Target, a NUDIX hydrolase from Edaphocola: MSTLFNVRVYGIVINEQQEVLLSEEQYGKHHFVKFPGGGLDYGEGAIECIHREFEEELCLRIKHCTHFYTTDFFQKSMMDDTQIISIYYIVELEEGQEIPAHSDTGILYFHPINESLESKLSLPIDKVVGRMLENKV

Starting binder, a 115-residue nanobody: QVQLQESGGGLVQAGGSLRLSCAASGSIAGFIMFTWYRQAPGKQREWVATMLGNGRTFYASSVEGRFTLSRDNAKNTVYLQMNSLKPEDTAVYYCNLLESDGDYWGQGTQVTVSS

Co-folded model of the target and the binder:
């Protein structure tokens, strides 16, 4: 089997209370807490991807986004035989929108950016980003 | 498995300088984050400074401008240069190395700043 890349693009939405938007998703009997976003499709750039993912999954429109972090270490997918590259953007939403409590894949809520954030996140790369936010990187 | 050893702590008068070293038992060329924390008696552990694997550095506001991170990959060591030390910098300083395979901690080194 050829080795392939899986590029993921995620949005970091921080509210005025210094809380970050998380997505709690159920797959089988496992729960995953992660940042909202998803896989990059062939034919789109990373910014197009995060706009599409937020529209499709959350019904939210992005005003603009700023690059925060791209993984610079090897990460193998837990689900298949691909290498993961994850790209994180700080996302500012268009005004006048309400964040839904539910998406197609799970529930959405704000979580404080405090010492419990890293442990709340399920996936290793998301924990790295959680620690960066905790440490005010 | 990576083991970390801090050194360079000690007693210094206010206004003085110290350089802490965190030496790793293996290569540090591929680390995700290298972080210094400190903990004073009776207080919670406090973030001090972080170096990302790409070399970018970040500092807590209480130490910015006074403390500087650097690294020497040939010696598998990260340094914390601490200048203009204050009594409130008194603490045990711990280094932490985050790699893809684990989260590693040193045993700590005492820094005491007398007024």
């Amino acid at each position: 089997m050829s080795t392939l890349f899986n590029v993921r693009v995620y949005g970091i939405v921080i509210n005025e209370q210094q809380e970050v938007l998380l997505s709690e998703e159920q797959y089988g009997k496992h729960h995953f807490v992660k940042f909202p976003g998803g896989g990059l499709d062939y034919g789109e750039g990373a910014i197009e991807c995060i706009h599409r993912e937020f529209e499709e999954e959350l019904c939210l429109r992005i005003k603009h986004c700023t690059h925060f972090y791209t993984t610079d270490f090897f990460q193998k997918s837990m689900m298949d035989d691909t290498q993961i590259i994850s790209i994180y953007y700080i996302v500012e939403l268009e005004e006048g929108q309400e964040i839904p409590a539910h998406s197609d894949t799970g529930i959405l809520y704000f979580h404080p950016i405090n010492e419990s954030l890293e442990s709340k996140l399920s996936l290793p790369i998301d924990k790295v980003v959680g620690r960066m936010l905790e440490n005010k990187v | 498995q990576v083991q970390l050893q801090e050194s360079g702590g000690g007693l210094v008068q206010a206004g003085g300088s110290l350089r802490l070293s965190c030496a790793a038992s293996g290569s540090i060329a591929g680390f995700i984050m290298f972080t210094w924390y400190r903990q004073a008696p009776g207080k919670q552990r406090e973030w001090v400074a972080t170096m990302l694997g790409n070399g970018r550095t970040f500092y807590a506001s209480s130490v910015e401008g006074r403390f500087t991170l650097s690294r020497d990959n040939a010696k598998n060591t990260v340094y914390l240069q601490m200048n203009s030390l204050k009594p409130e910098d008194t603490a045990v300083y711990y280094c932490n190395l985050l790699e893809s395979d684990g989260d590693y901690w040193g045993q700590g080194t005492q820094v005491t700043v007398s007024s």

The site centres on a target helix carrying V128, R131, M132 and N135, flanked by loop residues F73 and V137. The nanobody meets this largely hydrophobic surface with its three binding loops, CDR1 to CDR3, and its framework residue W47. Numbering runs sequentially along each chain, not by an antibody scheme. Every structure and binding effect here is computed, not measured.

## Mutant 1: F58→Y

Q: The binder's F58, in CDR2, rests against target V137. Would F58→Y be expected to bind more weakly or more strongly than the starting design?

A: Probably neither; they are roughly equal. Tyrosine keeps the contact, suggesting its hydroxyl matters little. The binder's Y37 and T50 also settle against target N135 and V137, to no net benefit. The starting design remains the running best.

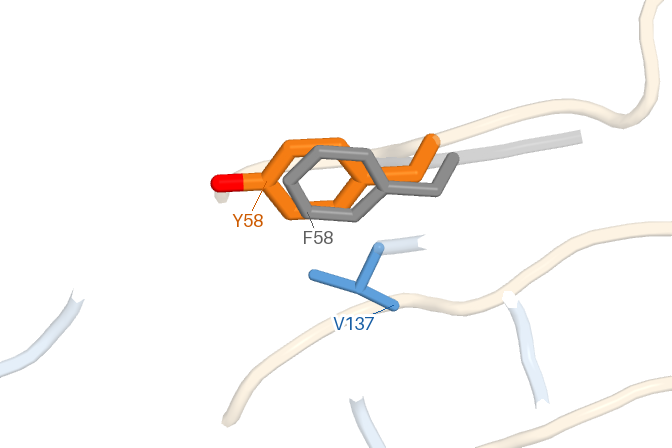
F58→Y beside target V137, with the old side chain gray, the new one orange and the target blue. These views use one predicted model apiece and draw its polar contacts as dashes; the text counts only contacts that most of the models share.

## Mutant 2: D103→E

Q: In CDR3, D103 forms a salt bridge with target R131. Is it fair to say that D103→E outperforms the running best?

A: No, it is predicted to underperform, and is dropped. Its position on the target is uncertain. Glutamate keeps the charge but adds a carbon, so the salt bridge may depend on aspartate's shorter reach.

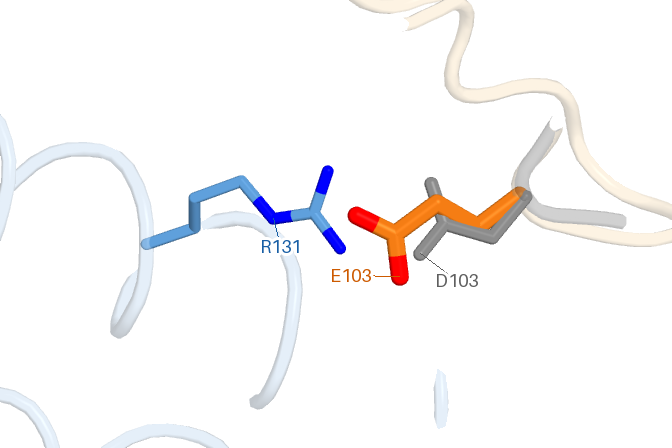
D103→E near target R131, laid onto the earlier pose.

## Mutant 3: M33→A

Q: M33, in CDR1, lies against target R131 and M132. Does M33→A lose or gain affinity?

A: It loses a great deal of predicted affinity and is discarded. No reliable binding mode emerges. Alanine's lone methyl probably leaves a gap where methionine reaches the helix.

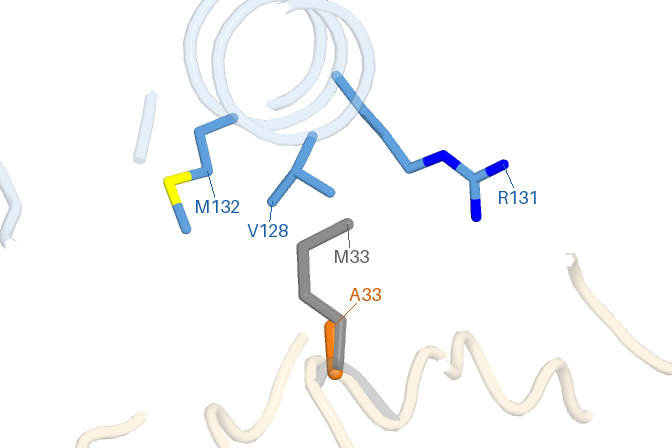
M33→A on the earlier pose, with target V128, R131 and M132.

## Mutant 4: M33→Y and L98→Y

Q: Binder M33 leans on target R131 and M132, while L98 in CDR3 only grazes target V128 and R131. Weaker or stronger: the binder with M33→Y and L98→Y?

A: Weaker, by prediction, so neither is kept. The new contacts are unclear. Two rigid rings may crowd the helix, but their effects cannot be separated.

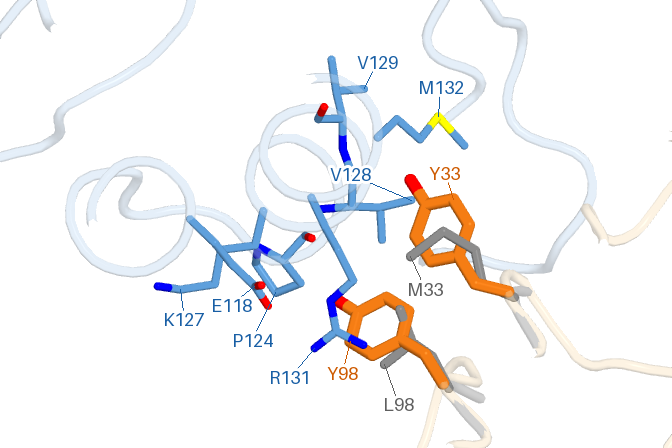
M33→Y and L98→Y on the earlier pose, among target residues including V128, R131 and M132.

## Mutant 5: T50→A

Q: T50, in CDR2, just brushes target N135. What is the predicted binding consequence of T50→A?

A: Decline. It is a steep one, with no dependable placement, and threonine stays. So light a contact hardly explains the loss, though threonine may also help shape CDR2 or offer a useful hydroxyl.

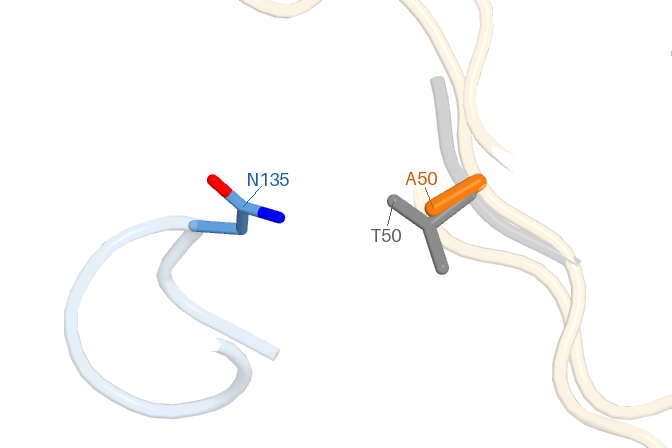
T50→A beside target N135, overlaid on the earlier pose.

## Mutant 6: L98→I

Q: Binder L98 skims target V128 and R131. Would L98→I bind more weakly or more strongly than the running best?

A: More weakly, the prediction says, so leucine remains. The complex is too uncertain to read contacts from. Isoleucine is the same size but branches nearer the backbone, which suggests that shape matters here.

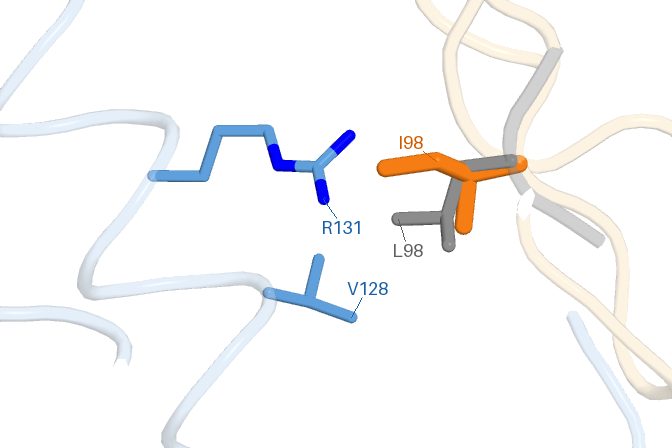
L98→I on the earlier pose, with target V128 and R131.

## Mutant 7: G53→N

Q: G53, in CDR2, makes only glancing contact with target D72. Is it fair to say that G53→N outperforms the running best?

A: Yes, it is predicted to bind better and becomes the running best. Asparagine still only grazes D72, but binder T50 gains a hydrogen bond to target N135. The benefit may be indirect: replacing flexible glycine could steady the loop and position its neighbours.

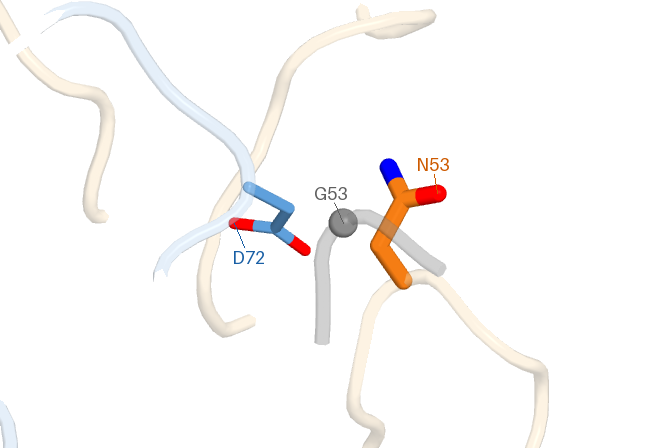
G53→N beside target D72.

## Mutant 8: L98→E

Q: With G53→N in place, binder L98 sits against target R131. Does L98→E lose or gain affinity?

A: It loses heavily in the prediction and is set aside, with no trustworthy pose. An acid beside arginine looks attractive, but arginine also has a hydrocarbon stem. Leucine probably suits that stem, whereas partly burying glutamate means stripping water from a charge.

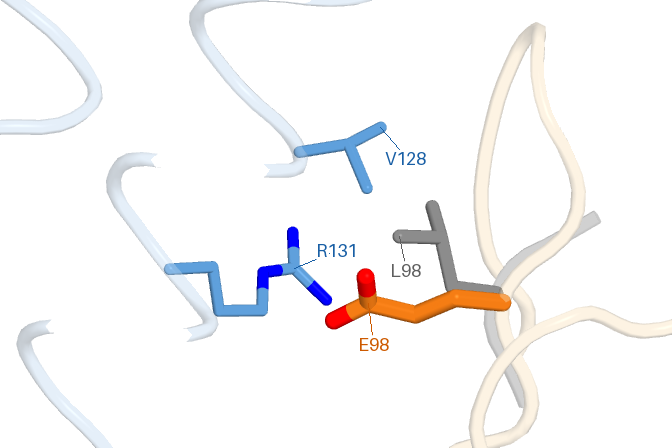
L98→E near target V128 and R131, laid onto the earlier pose.

## Mutant 9: T50→V and S100→T

Q: Binder T50 hydrogen-bonds to target N135, and S100 in CDR3 touches target F73. Weaker or stronger: the binder with T50→V and S100→T?

A: Much weaker, as modelled, and both are dropped. The binder cannot be placed with confidence. Valine resembles threonine in shape but lacks the hydroxyl, a plausible cause that fits the alanine result. The extra methyl at position 100 could also contribute.

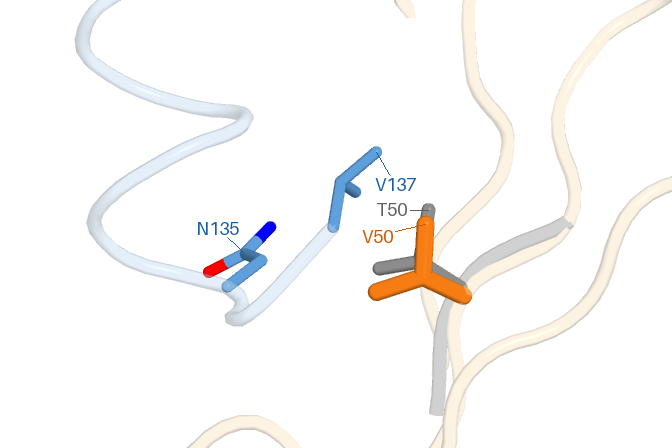
T50→V on the earlier pose, with target N135 and V137.

## Mutant 10: I32→E and N53→G

Q: I32, in CDR1, nestles against target F73 and V128, while binder N53 brushes target D72. What is the predicted consequence of I32→E with N53→G?

A: Decline. The loss is large, the pose is unresolved, and the running best stands. Restoring glycine undoes an earlier gain, and putting a charge against two hydrophobic side chains probably adds to the damage.

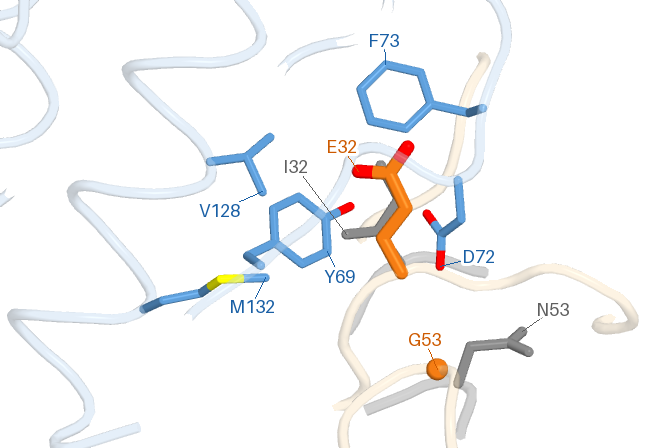
I32→E and N53→G on the earlier pose, with target residues including D72, F73 and V128.

## Mutant 11: I32→F

Q: I32→F keeps the binder's contact point with target F73 and V128 hydrophobic. Would it bind more weakly or more strongly than the running best?

A: Far more weakly, by prediction, so isoleucine stays. No clear arrangement emerges. Hydrophobicity alone seems insufficient, and the broad ring may not fit the space that isoleucine fills.

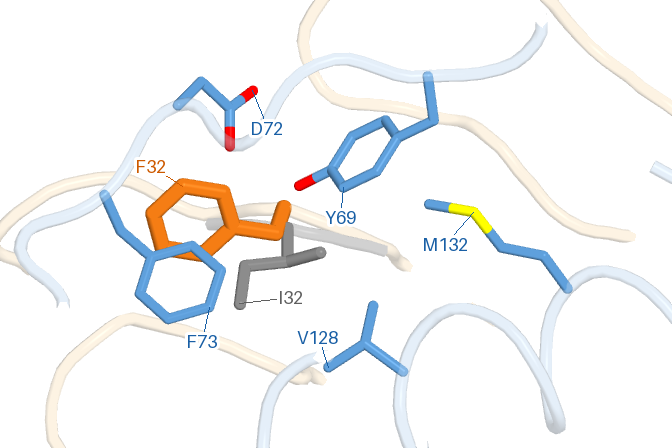
I32→F on the earlier pose, with target residues including Y69, F73 and V128.

## Mutant 12: F58→R and S100→L

Q: Binder F58 contacts target V137, and binder S100 contacts target F73. Is it fair to say that F58→R with S100→L outperforms the running best?

A: Yes, predicted binding improves, and both join G53→N in the running best. R58 keeps the V137 contact, while L100 reaches beyond F73 to target P124 and I125. Binder T50 and L52 now meet V137 too, and binder R56 hydrogen-bonds to the backbone of target F68. Wider hydrophobic coverage and a better-seated CDR2 could each help, so neither replacement gets sole credit.

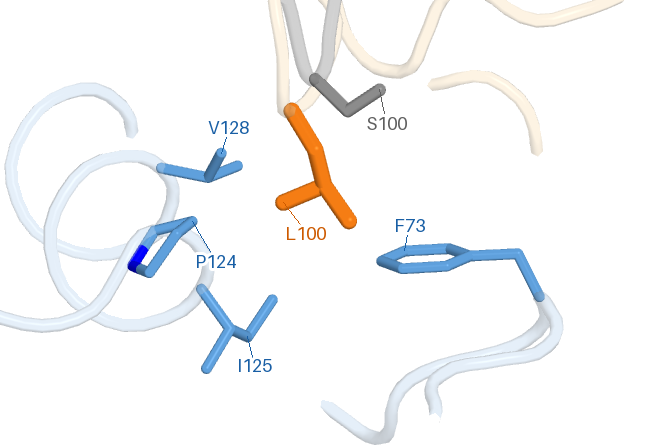
S100→L with target F73, P124, I125 and V128, the old binder laid onto the new pose.

## Mutant 13: L52→F

Q: L52, in CDR2, tucks against target Y69, M132 and V137. Does L52→F lose or gain affinity?

A: It loses predicted affinity and is not kept. Phenylalanine retains M132 and V137 but gives up Y69. Although binder W47 gains contact with V137, the hydrogen bonds from binder T50 to target N135 and from binder R56 to target F68 disappear. The larger ring probably nudges CDR2 out of position.

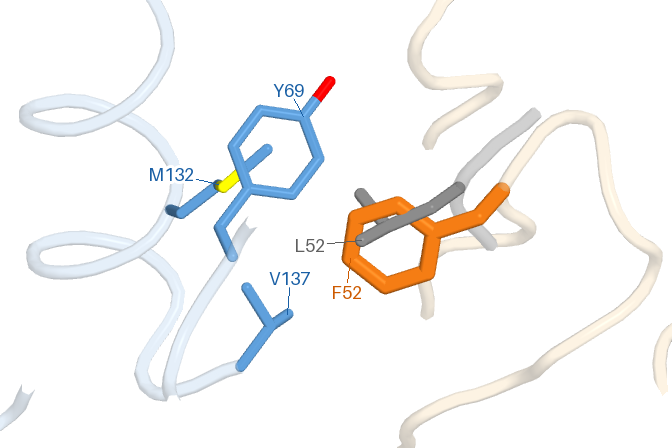
L52→F with target Y69, M132 and V137.

## Mutant 14: D101→Y

Q: D101, in CDR3, has no consistent contact with the target. Weaker or stronger: the binder with D101→Y?

A: Stronger, as computed, and this becomes the running best. Tyrosine lies against target P124. Aromatic rings often pair well with proline, and this one likely extends the hydrophobic contact made by binder L100.

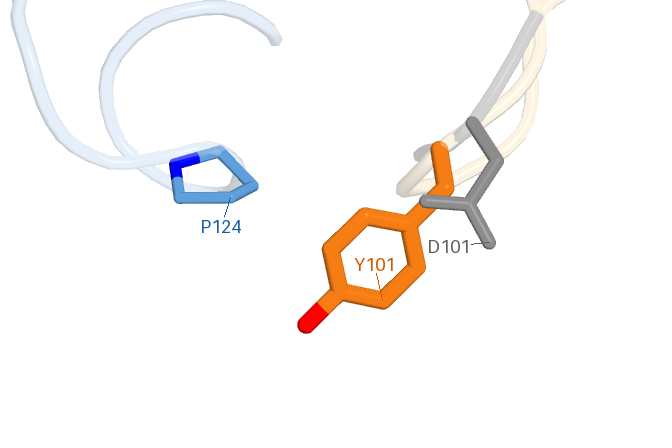
D101→Y beside target P124.

## Mutant 15: N96→Y and L98→F

Q: In CDR3, N96 hydrogen-bonds to target R131, and L98 presses against target V128 and R131. What is the predicted consequence of N96→Y with L98→F?

A: Decline. The drop is severe, no credible pose remains, and neither is adopted. Losing asparagine's hydrogen bond, crowding R131 with rings, or both could be responsible.

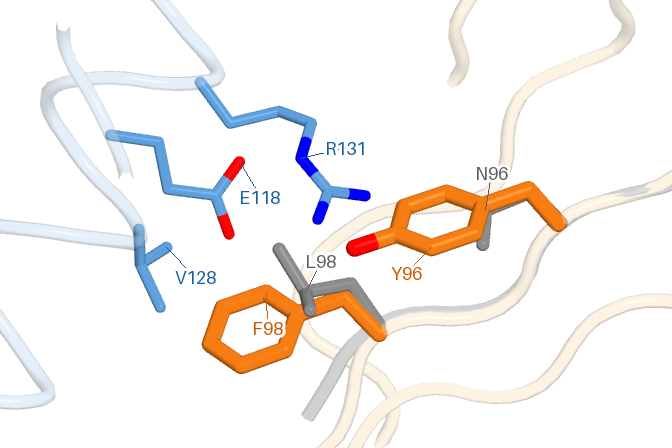
N96→Y and L98→F on the earlier pose, with target E118, V128 and R131.

## The resulting design

The overall best carries G53→N, F58→R, S100→L and D101→Y: QVQLQESGGGLVQAGGSLRLSCAASGSIAGFIMFTWYRQAPGKQREWVATMLNNGRTRYASSVEGRFTLSRDNAKNTVYLQMNSLKPEDTAVYYCNLLELYGDYWGQGTQVTVSS

It is predicted to bind far better than the starting design, with moderate confidence in the modelled interface. In this model, binder N53 hydrogen-bonds to target D72, and binder R58 to the backbone of target K136.

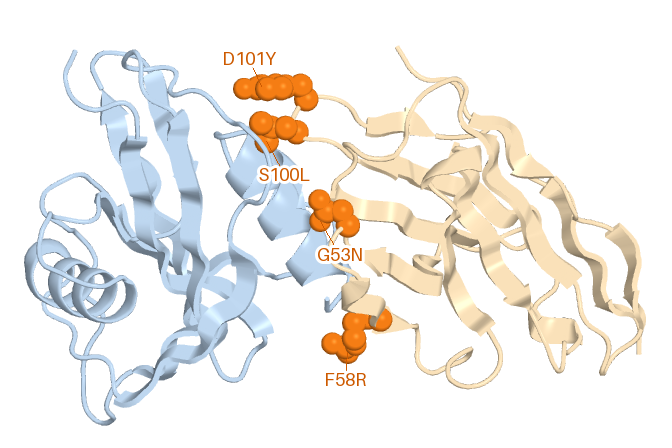
The final complex, with the target pale blue, the binder pale orange and the changed side chains as orange spheres.

## What this target wants

The predictions favor non-aromatic hydrophobic side chains at the centre: binder I32 against target F73 and V128, and binder M33, L52 and L98 along the target's V128, R131 and M132. Around target R131, they also favor the binder's short polar partners, N96 for a hydrogen bond and D103 for a salt bridge, even though D103 lies near the like-charged target E118.

The room for gains appears to be at the edges. In CDR3, the favored design uses larger side chains, L100 and Y101, to cover the target patch of F73, P124 and I125. In CDR2, it keeps T50 for target N135 and uses N53, R56 and R58 to hydrogen-bond with target D72 and exposed backbone. The evidence for R58 and L100 comes only as a pair.

The predictions argue against trimming binder M33 or T50 to alanine, lengthening D103, changing the branching of L98, or placing acids at positions 32 and 98. Every mutant with a new aromatic ring at binder position 32, 33, 52, 96 or 98 also fares worse, although only those at 32 and 52 are tested alone.